Scientist: How does a nanobody grip a site that mixes an acidic side chain, hydrophobic patches and exposed backbone? The target is a 2,3-diphosphoglycerate-dependent phosphoglycerate mutase from Lactobacillaceae.

Target sequence: MKTVTVYLVRHGQTYFNRYNRMQGWSDSPLTPKGIADAHTAGKRLQSITFDHCYSSDRGRAIHTAEILLSHNINTHIPFSQTELFREEFYGYFEGEDAGKTWVFAGSSHGTKTYEDIIKEYSLDATKDFLNEVDATGDAESATEYWTRLAKGFKWLREQARDGDKVLMVSHGTTIRSIVDKFGEKKFDIMHSPLNGSITTIQLTEEGITVLDYNNSEGDIPE

Starting nanobody: EVQLVESGGGLVQPGGSLRLSCAASGFDFSKAYLSWVRQAPGKGLEWIGRIFRSGTTQYNPSLKSLVTISRDNSKNTLYLQMNSLRAEDTATYYCAKIRPGYVAGDDFEGYEYWGQGTTVTVSS

Predicted starting complex, target first:
């Protein structure tokens, strides 16, 4: 049975994170703290021999990945980008104030915050609620979102060999959503993973197992 | 069509400093990953360090205290600053462009274009 270990890293803090703005396919630079987050994560990962490194194709993920790679003992890890592990696309709402956006998306469903939507409905419901209010139709629905991620996992299984260790720089909601779907309710998904935190999963031909979520200080599973 | 042209080499006294330049053309410099590599007379290639698109650097640990790599995307130019030079730093210095999809380091097959080199001689 082929088994691939994937180390998912949430990119370092960005200015849109600091300003609490919707940031899916839109992008802002890493802050000085975001750069520090990436260096800390890089040092924590430095002795793991990765067979591949990928990031999403957003600048914040690429910049974070470059910093992680600059610390690793193996200096010639293959590195490329993929659109398949992007953050959720928020459509018309990209760049908007996140608090106001989630009030708008949740109002017809009796909720006032992103957290309330997750609590009263689900994390997947946040995607559908935003899609419902996006007059352009561009924001990803839960179905569109999971179709894209399923393609991402299929592609990743096809690229990797049995026993490969993969470094993947991705995004908060993407990592949180993976853990929510596959984590068997063992992990606290009511909180987003911290910038620079490490989430470890295993891919097999039969499924996905979550080994650890939002690790910022502890030993990293192998 | 792709060109990498090193300059700034020459004779320097032990303990001195030198800045090498690598002028690039024929590709999108701002998206490239680049390295400095040297070859002492009669020796193999030695990786000095690399610079990513973001300006993030990584150095050969044995040279880390002696070198600084930088880039100026507005001038399509890569730089190598060397300090406290010693006779063993006498070498031909090359800049090299890393293949897309790699980060290369000391895997020299991971480089797709090389400059002609510039010679640095450290001698009294």
């Amino acid at each position: 049975m082929k088994t691939v270990t994937v180390y998912l890293v949430r990119h370092g803090q960005t200015y849109f994170n600091r300003y609490n703005r919707m940031q899916g396919w839109s992008d802002s630079p890493l802050t000085p703290k975001g750069i520090a987050d990436a260096h800390t994560a890089g040092k924590r990962l430095q002795s793991i021999t990765f067979d591949h490194c990928y990031s999403s194709d957003r600048g914040r993920a690429i910049h974070t990945a470059e910093i992680l790679l600059s610390h690793n003992i193996n200096t010639h890890i293959p590195f490329s980008q993929t659109e398949l592990f992007r953050e959720e696309f928020y459509g018309y709402f990209e760049g908007e104030d996140a608090g106001k956006t989630w009030v708008f998306a949740g109002s017809s469903h009796g909720t006032k915050t992103y957290e309330d939507i997750i609590k009263e409905y689900s994390l997947d419901a946040t995607k559908d609620f935003l899609n419902e209010v996006d007059a352009t139709g561009d924001a990803e629905s839960a179905t569109e979102y999971w179709t894209r991620l399923a393609k991402g996992f299929k592609w990743l299984r096809e690229q990797a060999r049995d026993g490969d260790k993969v470094l993947m720089v991705s995004h908060g909601t993407t990592i949180r959503s993976i853990v929510d779907k596959f984590g068997e309710k063992k992990f606290d998904i009511m909180h987003s993973p911290l910038n620079g935190s490490i989430t470890t999963i295993q891919l097999t031909e039969e499924g996905i197992t979550v080994l650890d979520y939002n690790n910022s200080e502890g030993d990293i599973p192998e | 069509e792709v060109q990498l042209v090193e300059s700034g080499g020459g004779l320097v006294q032990p303990g001195g400093s030198l800045r090498l330049s690598c002028a690039a053309s024929g590709f999108d410099f701002s998206k490239a990953y680049l390295s400095w590599v040297r070859q002492a007379p009669g020796k193999g290639l030695e990786w000095i360090g690399r610079i990513f698109r973001s300006g993030t650097t990584q150095y050969n640990p044995s040279l880390k205290s002696l070198v600084t790599i930088s880039r100026d995307n507005s001038k399509n130019t890569l730089y190598l600053q060397m300090n406290s030079l010693r006779a063993e730093d006498t070498a031909t210095y090359y800049c090299a462009k890393i293949r897309p999809g790699y980060v290369a380091g000391d895997d020299f097959e991971g480089y797709e274009y090389w400059g002609q080199g510039t010679t640095v001689t450290v001698s009294s």

Colleague: It has to cover nonpolar surface while giving buried polar groups hydrogen-bond partners. All structures and outcomes here come from computation, not experiment. Numbering is sequential along each chain, with no antibody scheme.

Scientist: What does V103T in CDR3 do?

Colleague: It ranks better and becomes the parent sequence. Valine rests against the target's H76, I77 and F79, whereas the similarly sized threonine hydrogen-bonds to the backbone of T75 and I77. Binder D106 also gains a backbone bond to T75. A hydroxyl probably suits this loop's exposed peptide groups.

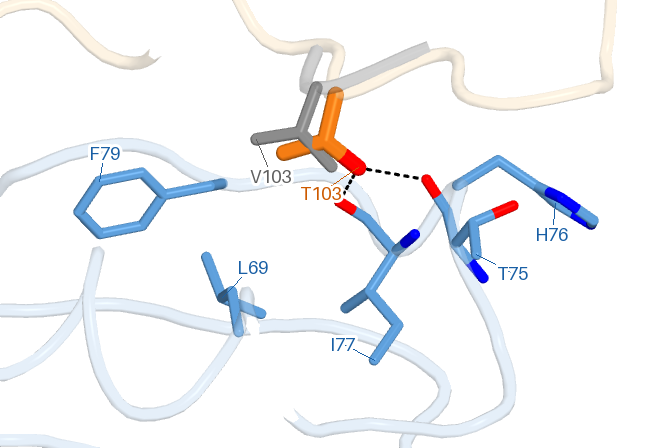
V103T, with the old side chain gray, the new one orange, and target L69, T75, H76, I77 and F79 blue. In every panel, a dashed line is a polar contact in that particular model; the text counts only contacts that most of the models share.

Scientist: And Y33L in CDR1 with A104K in CDR3?

Colleague: That variant ranks far worse, with no reliable binding arrangement predicted. Binder Y33 hydrogen-bonds to target E66 and lies against E66 and F79, while A104 only grazes target T75 and H76. Leucine cannot make that bond, though the lysine may also hurt.

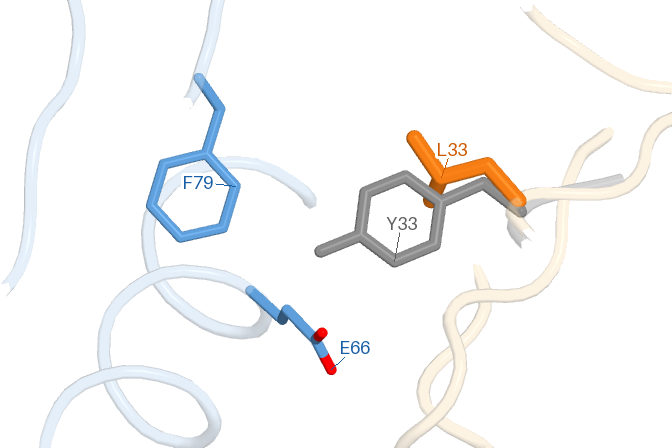
Y33L overlaid on the parent's pose, near target E66 and F79.

Scientist: What about T56S in CDR2 with D106S in CDR3?

Colleague: The pair ranks worse. Binder T56 loses its packing against target I67, and D106 its hydrogen bonds to target T75 and H76. Both serines hardly reach the surface, so either loss could matter.

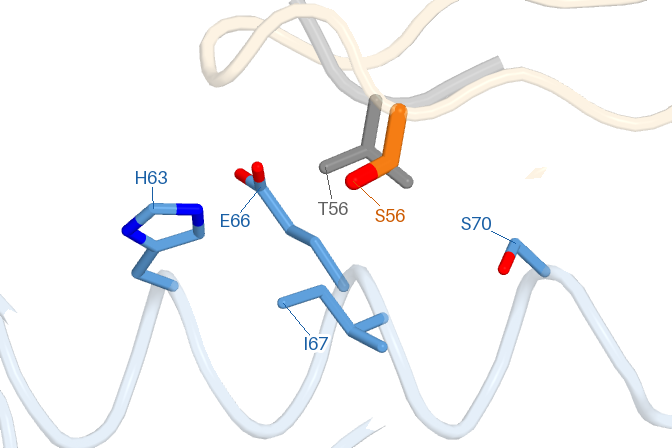
T56S beside target H63, E66, I67 and S70.

Scientist: How does F52Y in CDR2 fare with T103E?

Colleague: It ranks far worse, and no dependable complex emerges. In the parent, F52 sits against target E66 and S70. Its new hydroxyl could crowd them, or glutamate at 103 could be a poor partner for the target's backbone.

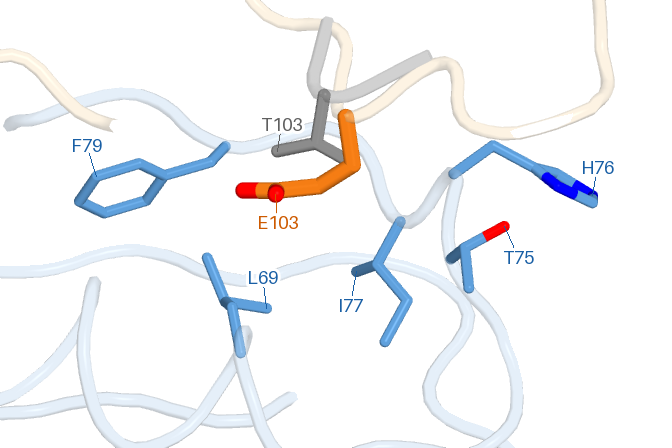
T103E overlaid on the parent's pose, near target T75, H76 and I77.

Scientist: And T56V alone?

Colleague: The ranking is about the same, so the parent sequence stays. Valine touches target E66 as well as I67. That gain may be offset because binder F52 loses contact with target S70, and binder G105 and D106 lose backbone bonds to T75.

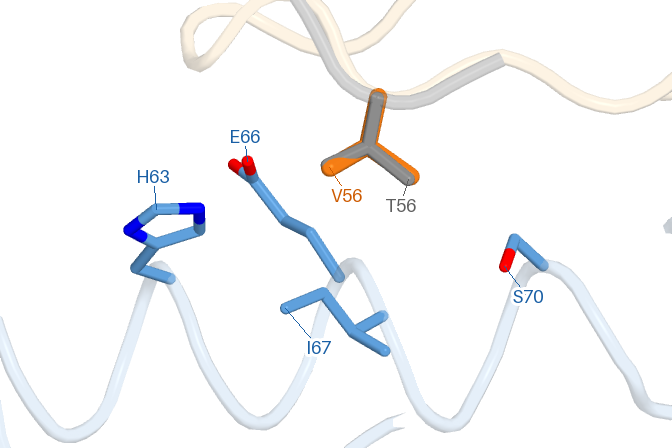
T56V beside target H63, E66, I67 and S70.

Scientist: What happens with Q58Y in CDR2?

Colleague: It ranks worse. Glutamine hydrogen-bonds to the target backbone at S70 and N72; tyrosine only leans on S70 and T75. Some neighboring contacts go too, suggesting that the large ring fits this polar spot poorly.

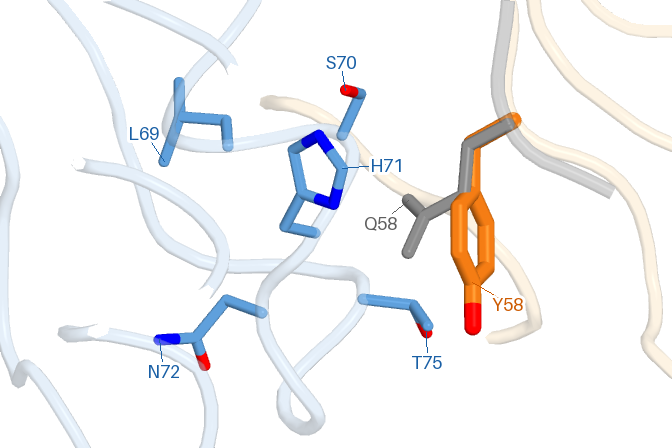
Q58Y near target S70, N72 and T75.

Scientist: What about T56I with T103Y?

Colleague: Together they rank far worse, leaving the binder's placement uncertain. Tyrosine may be too large for threonine's place against the target loop, but the isoleucine near target I67 could contribute.

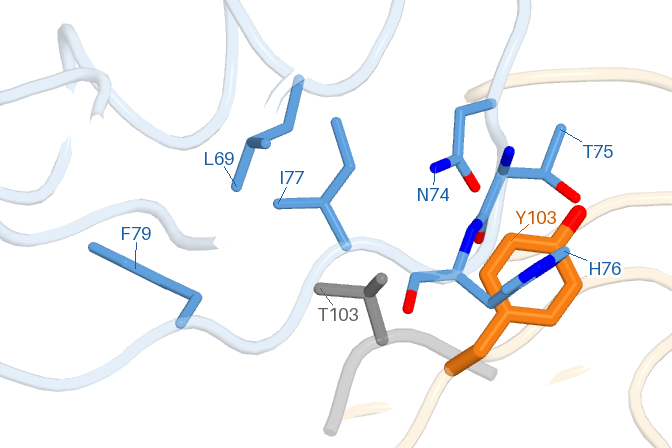
T103Y overlaid on the parent's pose, near target T75, H76, I77 and F79.

Scientist: And Q58H?

Colleague: This ranks level with the parent and is not kept. Histidine retains the bonds to the target backbone at S70 and N72 and adds one at L69, while binder T103 and G105 lose theirs to T75. The changes plausibly cancel.

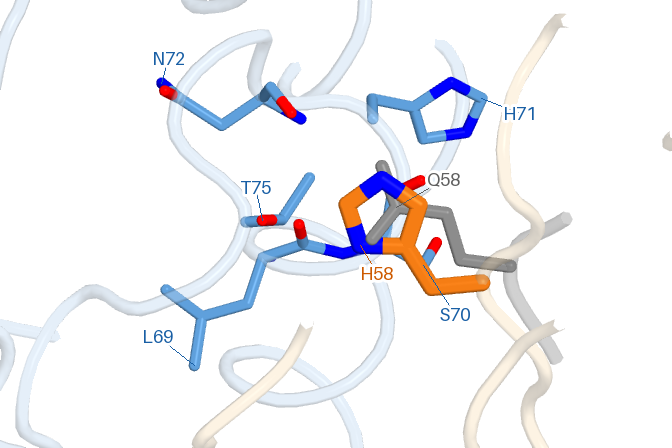
Q58H near target L69, S70, N72 and T75.

Scientist: How about T56Y with G101V in CDR3?

Colleague: That ranks far worse, without a trustworthy predicted complex. Binder G101 bonds backbone to backbone with target F79, and a branched side chain might disrupt that geometry. Its effect cannot be separated from the added bulk at 56.

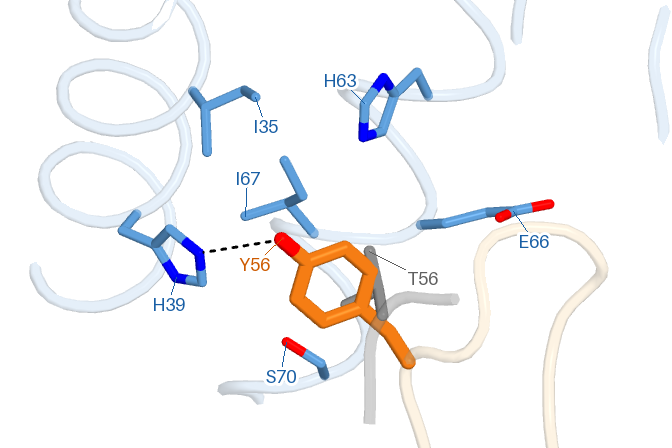
T56Y near target H39, H63, E66 and I67.

Scientist: What do R50T and Q58L do in CDR2?

Colleague: They leave the ranking essentially unchanged and are not carried forward. Position 50 loses its hold on target T75, and leucine trades glutamine's hydrogen bonds for packing against target S70 and T75. The contacts don't explain why these losses cost so little.

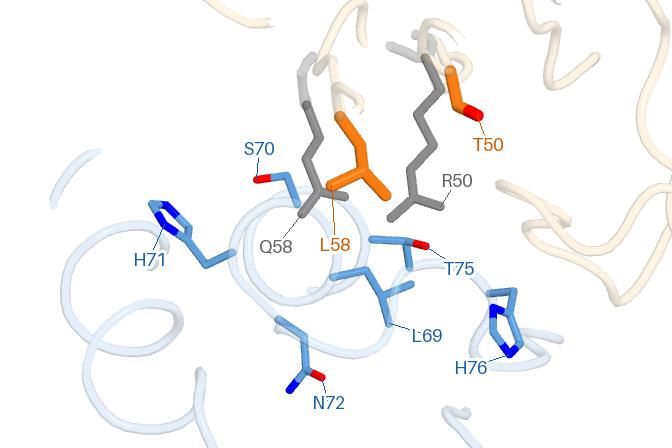
Q58L and R50T near target S70, N72, T75 and H76.

Scientist: And Y33K with S54G in CDR2?

Colleague: The variant ranks far worse and has no convincing placement. Both original side chains hydrogen-bond to target E66. Lysine could in principle pair with that acid, but apparently cannot make up for losing a ring and both hydroxyls.

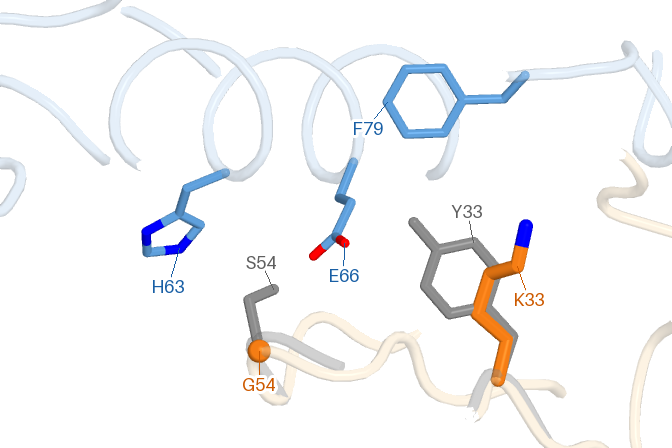
S54G and Y33K overlaid on the parent's pose, near target H63, E66 and F79.

Scientist: What about F52H with T103S?

Colleague: This also ranks far worse, with the complex unresolved. Histidine makes the contact with target E66 and S70 more polar, while serine keeps threonine's hydroxyl but drops its methyl. Lost nonpolar surface at either position might be responsible.

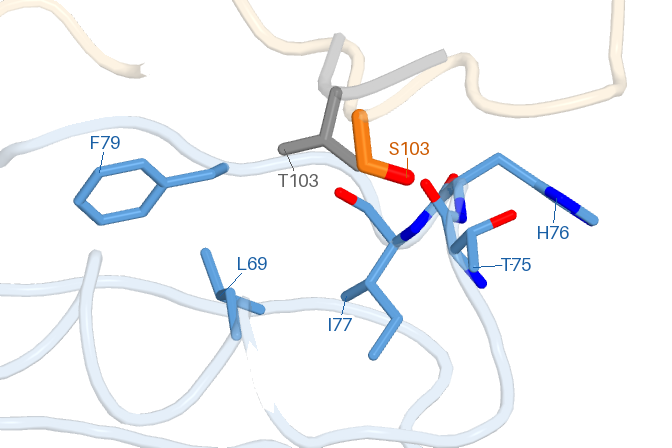
T103S overlaid on the parent's pose, near target T75, H76 and I77.

Scientist: And Y33R with T103Y?

Colleague: Again the variant ranks far worse, and its contacts cannot be read reliably. Arginine replaces the ring against target E66 and F79, and tyrosine replaces a compact partner for the target backbone. Either could be disruptive.

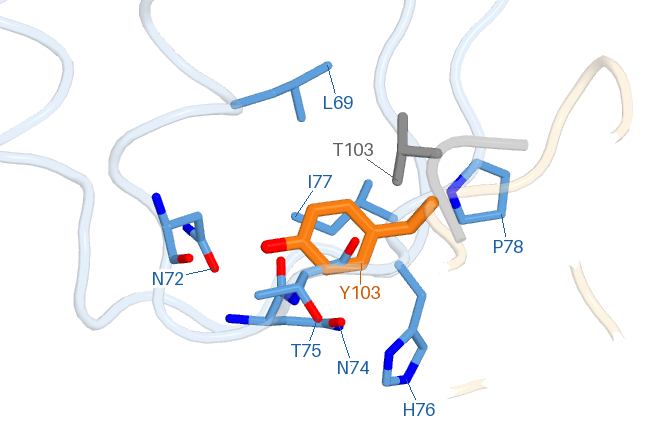
T103Y overlaid on the parent's pose, near target T75, H76, I77 and P78.

Scientist: How does S54Y fare with D107N in CDR3?

Colleague: It ranks better, and both mutations enter the parent sequence. Serine touches target H63 and bonds to E66. Tyrosine gives up the side-chain bond but keeps the backbone one, and spreads across G59, I62, H63 and E66. Binder 107 rests on target H76 either way. Wider coverage of the helix is the likelier cause, though removing a charge could help.

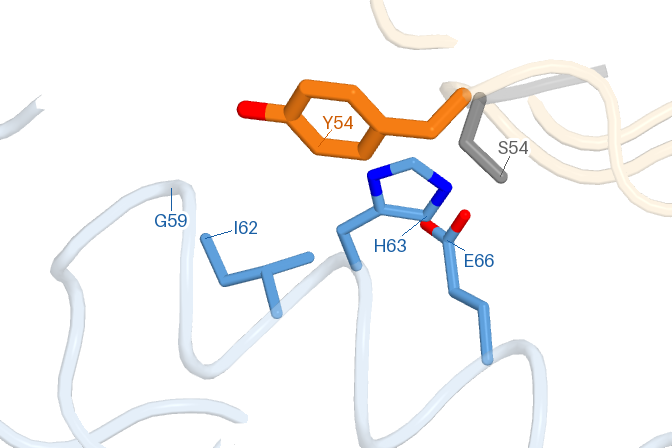
S54Y beside target G59, I62, H63 and E66.

Scientist: What about F52V with T56V?

Colleague: That combination ranks better and is carried forward. Binder V52 keeps contact with target E66 but not S70, while V56 touches E66 in addition to I67. T56V alone is neutral in the earlier parent, so the gain may come from the smaller residue at 52 or from how both valines fit around Y54.

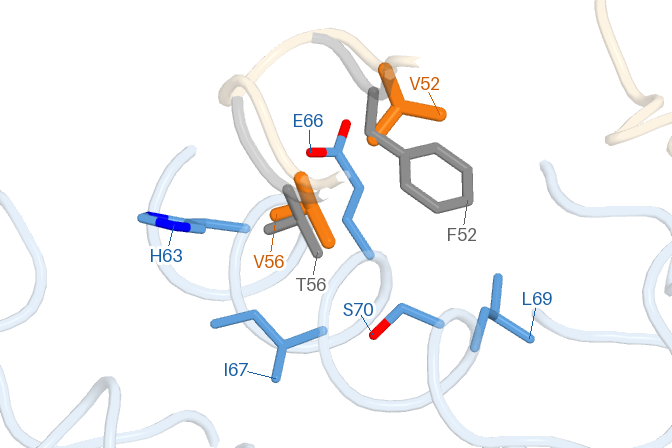
T56V and F52V near target E66, I67 and S70.

Scientist: And V52F with T103V?

Colleague: Restoring those starting residues ranks worse. Phenylalanine reaches only target E66, as valine does. V103 regains packing on target H76, I77 and F79 but loses the bond to I77's backbone. That agrees with the earlier preference for threonine, although either mutation may contribute.

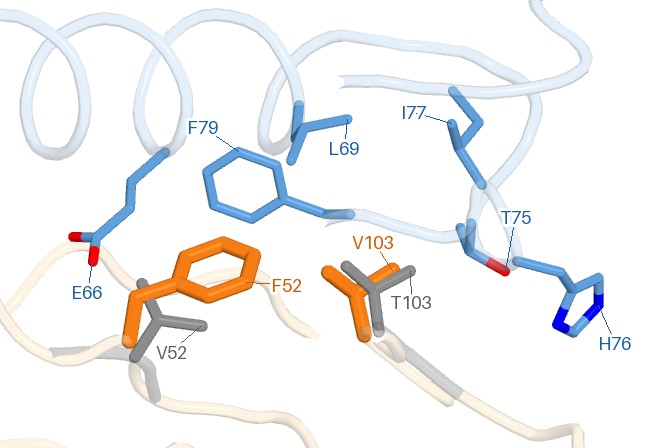
T103V and V52F near target E66, H76, I77 and F79.

Scientist: What does V56Y do?

Colleague: It ranks worse. Tyrosine keeps target I67, reaches H39 and hydrogen-bonds to H63, but leaves E66, and binder Y54 loses contact with target G59. The ring may be disturbing its neighbor's fit.

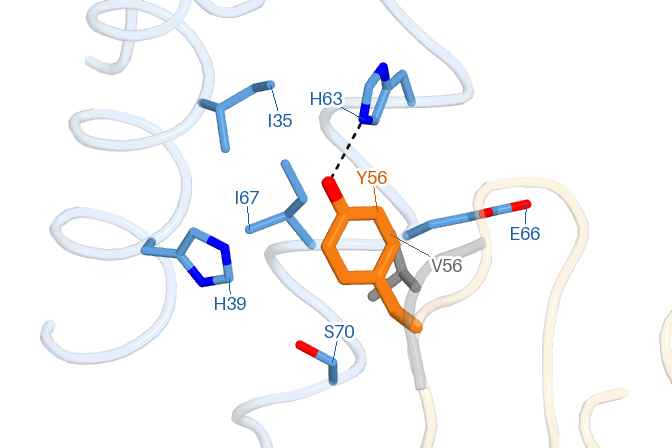
V56Y near target H39, H63, E66 and I67.

Scientist: Which design comes out best overall?

Colleague: The one carrying F52V, S54Y, T56V, V103T and D107N. It ranks far better than the start, and its interface is predicted with confidence.

Final sequence: EVQLVESGGGLVQPGGSLRLSCAASGFDFSKAYLSWVRQAPGKGLEWIGRIVRYGVTQYNPSLKSLVTISRDNSKNTLYLQMNSLRAEDTATYYCAKIRPGYTAGDNFEGYEYWGQGTTVTVSS

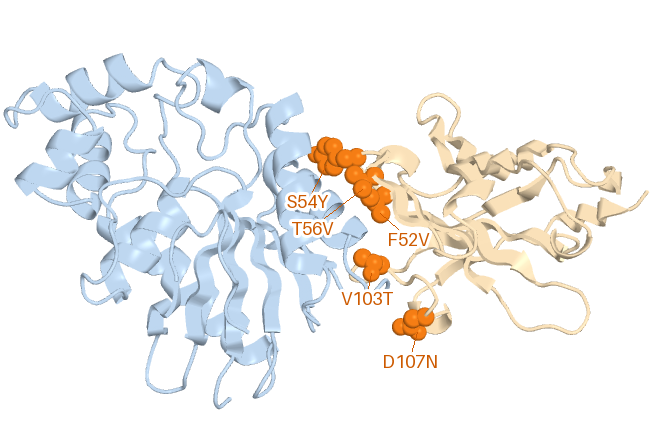
The final complex, with the target pale blue, the binder pale orange and side chains that differ from the start as orange spheres.

Scientist: So what does this target want from a binder?

Colleague: Along the target helix, the predictions favor surrounding E66 with hydrogen bonds, from the binder's Y33 side chain and the backbone of R53 and Y54. They favor a broad ring at binder 54, flanked by compact hydrophobic residues at 52 and 56.

Along the adjoining loop and strand, they favor partners for the target backbone: a small hydroxyl-bearing threonine at binder 103 for I77, and glycine at 101 for F79. Binder D106 and N107 meet target H76, and framework W47 lies against target T75. Binder 58 accepts glutamine or histidine, or leucine alongside R50T, so the hydrogen bonds from 50 and 58 appear replaceable.

The predictions disfavor tyrosine at binder 56 or 58. Replacing Y33 or G101, or putting a large residue at 103, also looks risky, though that evidence comes only from paired mutations.